Q: The target is aq_532, an uncharacterized protein from Aquifex aeolicus: SDYLLRAESLFSQLKDANAKEETPYLYGKVKGYYEAIKLYAVEYKEDRIKTLFTLMSKNTKKAVRGAYTEREPLTELITFEPRVYFEEYCDGIMDECFYEKHYEKEKFIELVDYFSLKRRVEFLRNHEGKYCAPFDFGMAEALFNAVSLELMQEKPDEKVLIALREKLEPILVMAEEKLRYAMKKELPCYRNRLSEHIGYWKP

The starting binder is an antibody Fv: VH: QVTLKESGPTLVKPTQTLTLTCTFSGFSLSTRGMGVAWIRQPPGKALEWLARIYWDDDKYYYPALKNRLTITKDTSKNQVVLTMTNMDPVDTATYYCAHTEWSDYFPFDYWGQGTLVTVSS VL: EIVLTQSPDFQSVTPKEKVTITCRASQSISSYIHWYQQKPDQYPKLLIKYASQSFSGVPSRFSGSGSGTDFTLTINSLEAEDAATYYCHQYDSWPYTFGQGTKVEIK

Predicted starting complex, target first:
Amino acid sequence: SDYLLRAESLFSQLKDANAKEETPYLYGKVKGYYEAIKLYAVEYKEDRIKTLFTLMSKNTKKAVRGAYTEREPLTELITFEPRVYFEEYCDGIMDECFYEKHYEKEKFIELVDYFSLKRRVEFLRNHEGKYCAPFDFGMAEALFNAVSLELMQEKPDEKVLIALREKLEPILVMAEEKLRYAMKKELPCYRNRLSEHIGYWKP
Amino acid sequence: QVTLKESGPTLVKPTQTLTLTCTFSGFSLSTRGMGVAWIRQPPGKALEWLARIYWDDDKYYYPALKNRLTITKDTSKNQVVLTMTNMDPVDTATYYCAHTEWSDYFPFDYWGQGTLVTVSS
Amino acid sequence: EIVLTQSPDFQSVTPKEKVTITCRASQSISSYIHWYQQKPDQYPKLLIKYASQSFSGVPSRFSGSGSGTDFTLTINSLEAEDAATYYCHQYDSWPYTFGQGTKVEIK
């Protein structure tokens, strides 16, 4: 695919800036989007590939700039917010009504355990994941964004959701393990959070 | 037990290409996150970082030496090879390989014994 | 590139006395520093990681401290086997660099 060749060009820019070492969170995010694009290339879903490539390109530019300016901001988190419906039935008497809660696209939400993924990614994002497990957190965040974008489609693709989940889970686990280790050992990535109002913080 | 050992020539003439091999055990470059670095130390002088290679074949070189260095790996043989072109007497040094990991803060935690390379005409 | 300047370049110290080695960075490196020990004719060994954490097997007499631009390696009670050159190494900004070394000898 043309987009896959263009994606390889973005990695050349990242390498020239030493982004893997200087901006590992954004580097991981770019890599995560690339992995998602590869999955969609098999399915020939050009609109999805274009969307993911735009995100990949935006994060590449921020990584290159950040490597030269020693700044690495958090970037987009894309969440799917399903509508909630209540199914009601009454058995002939108005006073005896029962409710059952449902979500739009409930089948797909359950397929990937979406709410658990969202909570886990948000936890990393809010608790020094960018600093203590930058590559794995960035990559997991991008793959999570790809899951969210697929769930937003009118008709989500089950095969793609399963593949994205399978790539995402081990990376998310590694990020969580690194964060727990950093918290337990009070590594600088975690400890320096407490001093960010008075001292330098590697952003 | 992580161990690393450098091998290669101990005497090289100016302008020649130096090739050093690091053979290691106790870890594998098939394992995500693993890396090997090369560091040198001129006699009586400070340590100088040269190059790194990671499990995913990503490679990094000290900028001033980028055009003279090539690092490669053979994961199945647990080997990493450093090539340095156009050797000069100022490149006389002990060359070390070391284990590292790809993470923001990982040190060079295990080092090889080093090999002295002398560049003289 | 970040320059790490160690002080002193050399010191000769009576056994059992306290040794203090400093490493000053040309710009803030937060706490992104490691310390290495190199005994005569030996390869370097990791001593202190992440500014203050002792590596496995390192005697408790070694400690590290500091943040920002000023870092210190301390040997509380010098032993004969501690005669070595000590290097700091920053990993905050590319390219990652070493200090020039501090040689410690037994008086």

How does it sit on the target?

A: It has no reliable predicted placement. Every structure and outcome here is computed, and none is measured in an experiment. Residues are numbered sequentially along each chain, without an antibody numbering scheme.

Q: Will the target be bound less tightly after light-chain D92Y?

A: No, predicted binding is equally poor. Trading an acid for an aromatic ring in CDR-L3 leaves the placement uncertain, so the starting design stays.

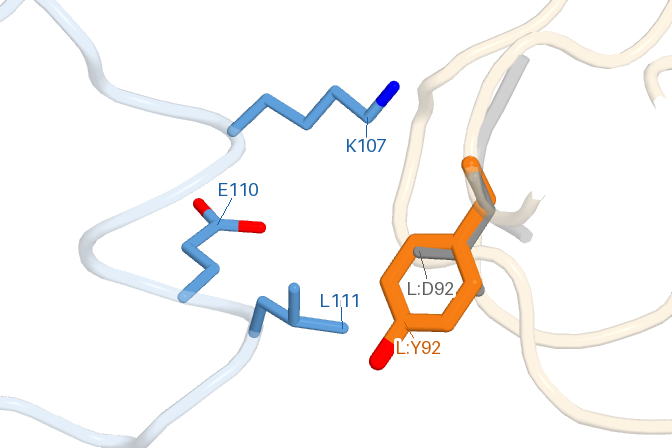
Light-chain D92Y, with the old side chain in gray overlaid on the new pose, the new one in orange, and target K107, E110 and L111 in blue. Here and below, any dashes link polar atoms that lie close in one sampled model; the discussion ignores those that don't recur across predictions.

Q: Does heavy-chain Y105W with light-chain S93L, W94H and Y96R reduce binding?

A: No, predicted binding stays just as poor. Reshaping both CDR3 loops this way yields no dependable pose, and the mutations are dropped.

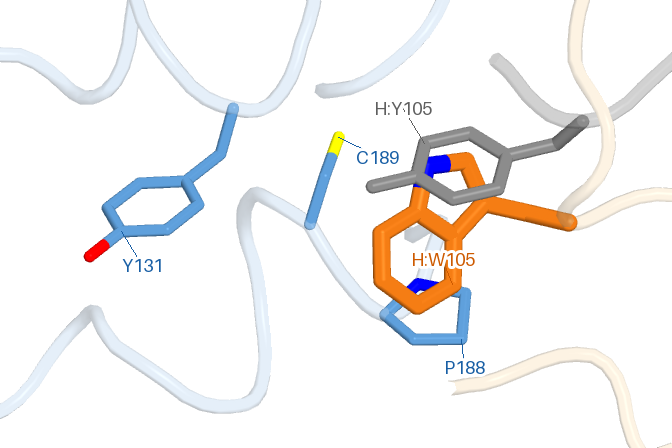
Heavy-chain Y105W with target Y131, P188 and C189.

Q: Is heavy-chain R52K and W102E with light-chain S31L an improvement?

A: No, it is predicted to be on par with the start, which stays. These changes in CDR-H2, CDR-H3 and CDR-L1 give no trustworthy contacts to interpret.

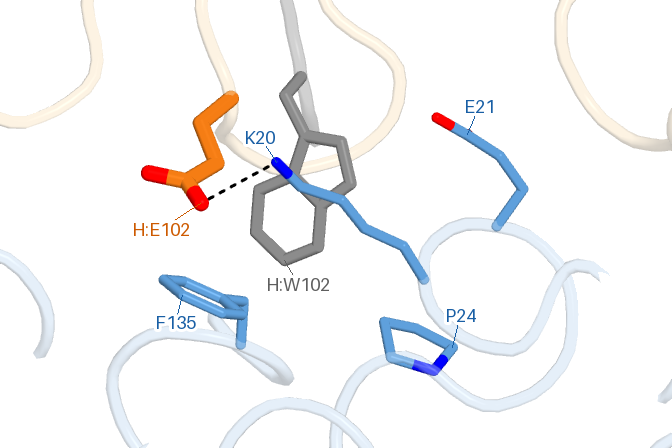
Heavy-chain W102E with target K20, E21, P24 and F135.

Q: Will binding be weaker after heavy-chain R32S with light-chain D92Y?

A: No, it is modelled as equally weak. Removing a positive charge from CDR-H1 alongside the CDR-L3 tyrosine does not settle the antibody, and neither mutation is kept.

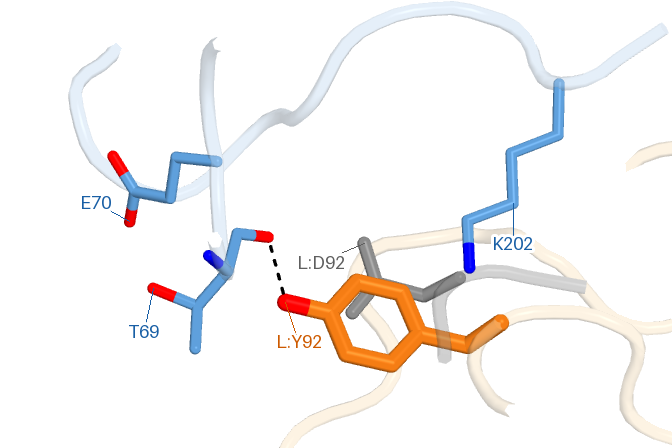
Light-chain D92Y with target T69, E70 and K202.

Q: Does heavy-chain L52 in place of arginine, R52L, with light-chain S31R, H89Q and D92Y reduce binding?

A: No, predicted binding increases greatly, making this the best design so far. A definite pose appears, with light-chain Y92 lying against target R191 and hydrogen bonding through its backbone to target Y190. The other new residues make no consistent target contact. Yet D92Y did not help alone, so at least one of them seems to matter, perhaps by shaping the loops.

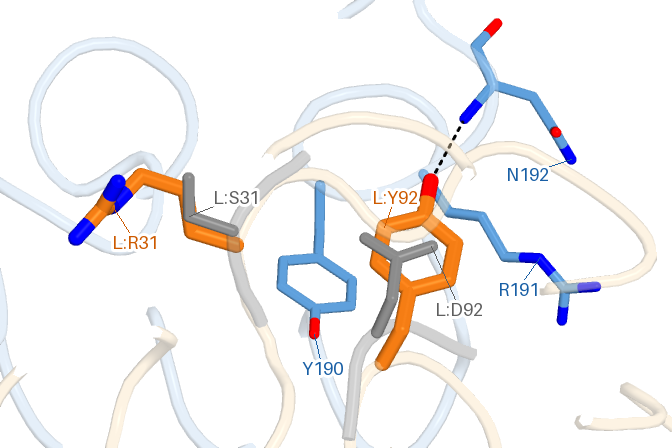
Light-chain D92Y and S31R with target Y190, R191 and N192, the old binder overlaid on the new pose.

Q: Is adding heavy-chain S103N and light-chain S30R an improvement?

A: Yes, it is a predicted improvement, and both carry forward. In CDR-H3, N103 keeps the serine's contact with target R120, reaches target F123 and hydrogen bonds to target E176.

In CDR-L1, where serine had no stable contact, the longer R30 forms a salt bridge with target E128 and a hydrogen bond to the backbone of target Y190. It also rests against target R193 despite their like charges. Light-chain Y32 gains a hydrogen bond to target E128 too. Longer polar side chains plausibly reach more partners here, though neither mutation is tested alone.

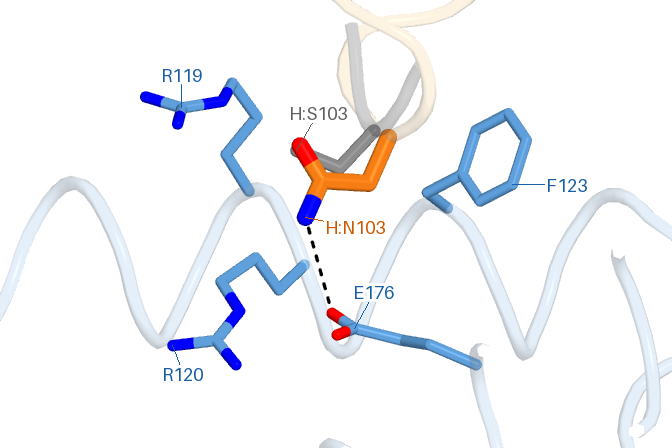
Heavy-chain S103N with target R119, R120, F123 and E176.

Q: Will the target be bound less tightly after heavy-chain G33S and L52Y with light-chain R31S?

A: Yes, less tightly in the prediction, so they are set aside. These CDR-H1, CDR-H2 and CDR-L1 positions have no consistent hold on the target before or after, so contacts do not explain the loss.

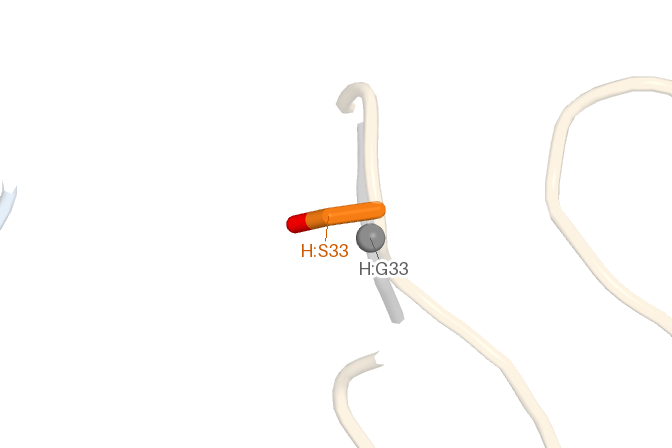
Heavy-chain G33S, with no target residue near enough to draw.

Q: Do heavy-chain Y60W, W102E and F106W with light-chain Y91T and Y92W reduce binding?

A: Yes, predicted binding falls sharply and the pose becomes uncertain, so none is kept. Beforehand, heavy-chain Y60 lies against target K184, heavy-chain W102 against target F123, E176, L179 and R180, and heavy-chain F106 against target F123 and M183. Light-chain Y91 touches and hydrogen bonds to target H127, while light-chain Y92 engages target Y190 and R191.

Glutamate probably suits the partly hydrophobic patch beside target E176 badly, and larger rings may crowd their sites, but the blame cannot be divided.

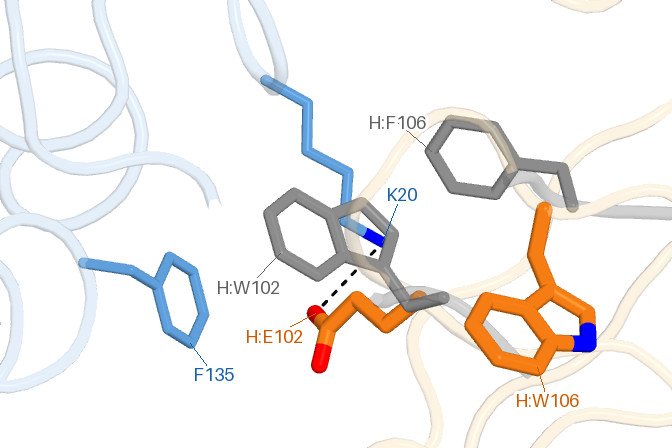
Heavy-chain W102E and F106W with target K20 and F135, the old binder overlaid on the new pose.

Q: Is heavy-chain R32N and E101D with light-chain Y91I and S93K an improvement over the best design so far?

A: No, it is a large predicted step backward, with no reliable pose, and is discarded. Heavy-chain R32 touches target V173 and forms salt bridges with target E176 and E177, which neutral asparagine cannot make. Isoleucine lacks the hydroxyl and ring that light-chain Y91 offers target H127. Light-chain S93 hydrogen bonds to target E186 and R191, where lysine may be too long or be repelled by the arginine. Heavy-chain E101 has no regular partner to lose. Several of these changes could contribute.

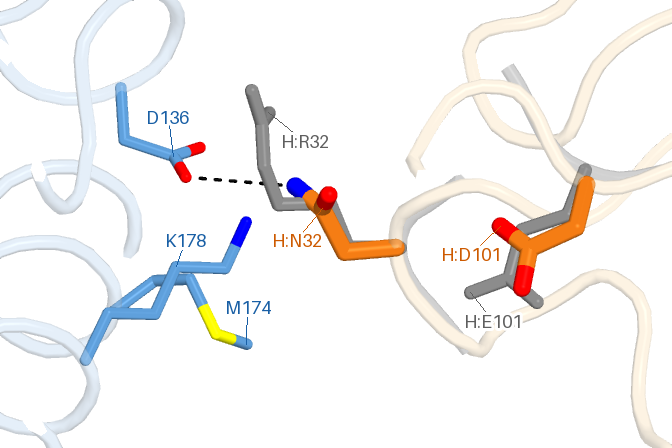
Heavy-chain R32N and E101D with target D136, M174 and K178, the old binder overlaid on the new pose.

Q: Will binding be looser after heavy-chain G33S, L52H, K66T and E101Y with light-chain R31S?

A: No, it is predicted to be slightly tighter, and this becomes the best design so far. Unlike the glutamate before it, Y101 in CDR-H3 lies against target R119 and hydrogen bonds to it. The other mutated residues, including framework T66, have no lasting target contact.

Heavy-chain K59, light-chain R30 and light-chain W94 also gain backbone-mediated hydrogen bonds with target K184, R191 and M183, respectively, so the small gain may be shared. G33S and R31S are tolerated here, which casts suspicion on heavy-chain L52Y in the earlier trial without proving it responsible.

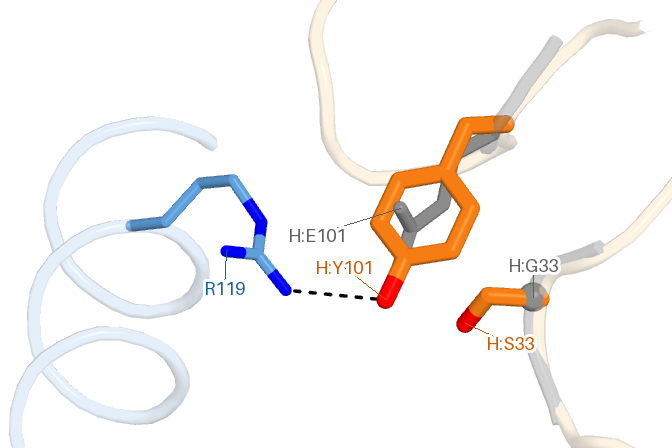
Heavy-chain E101Y and G33S with target R119.

Q: Do heavy-chain Y54F and Y101E with light-chain S31N reduce binding?

A: Yes, they reduce predicted binding and are dropped. In CDR-H2, Y54 only grazes target R180, and phenylalanine loses even that. Heavy-chain E101 swaps the tyrosine's packing and hydrogen bond for a salt bridge with target R119. Light-chain position 31 remains without a partner.

Heavy-chain R32 gains a hydrogen bond to the backbone of target V173, but packing is lost between heavy-chain W102 and target L179, heavy-chain F106 and target F123, and light-chain R30 and target E128. That looser fit may outweigh the new bonds.

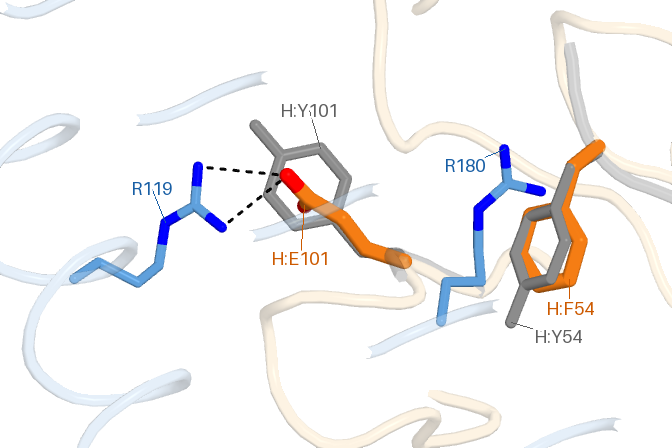
Heavy-chain Y101E and Y54F with target R119 and R180.

Q: Is heavy-chain S33A with W102F an improvement?

A: No, it is predicted to be on par, so the best design so far stands. Position 33 engages nothing consistently either way. The smaller F102 retains target F123, E176 and R180 but loses L179.

Heavy-chain Y54 and W55 gain packing against target R180 and E177, respectively, and heavy-chain D104 gains a salt bridge with target R119. Meanwhile heavy-chain Y101 lets go of that arginine, and light-chain R30 loses its packing with target E128. Gains and losses appear to balance.

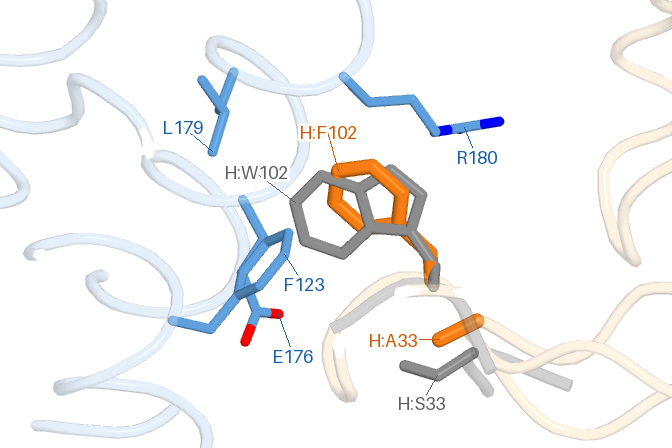
Heavy-chain W102F and S33A with target F123, E176, L179 and R180.

Q: Will the target be bound less tightly after heavy-chain Y101E and W102F with light-chain Q53R?

A: No, about equally tightly in the prediction, and nothing carries forward. Heavy-chain E101 again replaces the tyrosine's contacts with a salt bridge to target R119. Heavy-chain F102 keeps target E176 and R180 but loses F123 and L179. In CDR-L2, where glutamine had no stable partner, R53 forms a salt bridge with target E122, possibly offsetting the lost packing.

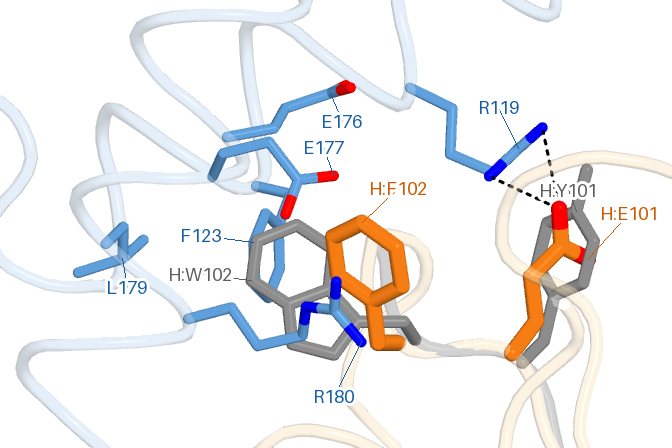
Heavy-chain W102F and Y101E with target R119, F123, E176, E177, L179 and R180.

Q: Do heavy-chain S33D, Y101E and W102F reduce binding?

A: Yes, predicted binding drops greatly, and they are rejected. Heavy-chain E101 pairs with target R119, and heavy-chain F102 keeps the tryptophan's partners except target L179. Position 33, previously unengaged, now puts a negative charge near target E176. Repulsion is a plausible cause, but this variant also lacks the previous trial's light-chain R53, so S33D is not isolated.

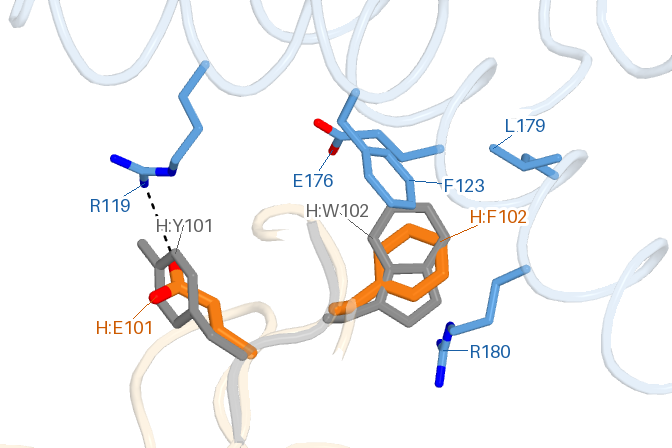
Heavy-chain W102F and Y101E with target R119, F123, E176, L179 and R180.

Q: Which design is best overall?

A: The one carrying heavy-chain G33S, R52H, K66T, E101Y and S103N with light-chain S30R, H89Q and D92Y. Its interface is confidently modelled, and its predicted binding is far better than the start's: VH: QVTLKESGPTLVKPTQTLTLTCTFSGFSLSTRSMGVAWIRQPPGKALEWLAHIYWDDDKYYYPALTNRLTITKDTSKNQVVLTMTNMDPVDTATYYCAHTYWNDYFPFDYWGQGTLVTVSS VL: EIVLTQSPDFQSVTPKEKVTITCRASQSIRSYIHWYQQKPDQYPKLLIKYASQSFSGVPSRFSGSGSGTDFTLTINSLEAEDAATYYCQQYYSWPYTFGQGTKVEIK

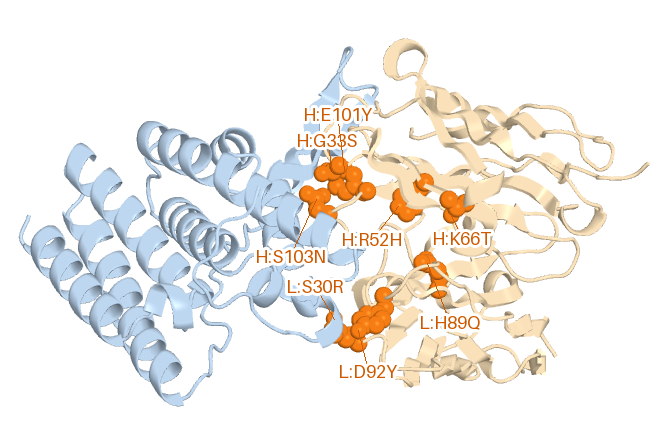
The final complex, with the target pale blue, the binder pale orange and side chains that differ from the start as orange spheres.

Q: What does this target want from a binder?

A: The predictions favor aromatic packing on a mostly helical site, surrounded by complementary charges. Heavy-chain W102, Y105 and F106 gather around target F123, with phenylalanine tolerated at 102 in some combinations. Light-chain Y32, Y50 and Y91 surround target H127, while light-chain Y92 covers target Y190 and R191, and light-chain W94 covers target K184 and E186.

Arginines suit the acidic patches: heavy-chain R32 meets target E176 and E177, and light-chain R30 meets target E128. Heavy-chain D56 and D58 answer the basic patch of target R180 and K184. Hydrogen bonding side chains fit at heavy-chain 103 and light-chain 93, and tyrosine at heavy-chain 101 is tentatively preferred against target R119.

The predictions argue against an acid at heavy-chain 33, near target E176, and against replacing several aromatic or polar anchors at once. Positions without direct contacts, such as heavy-chain 52, also deserve care, since mutations confined to such sites can still weaken predicted binding.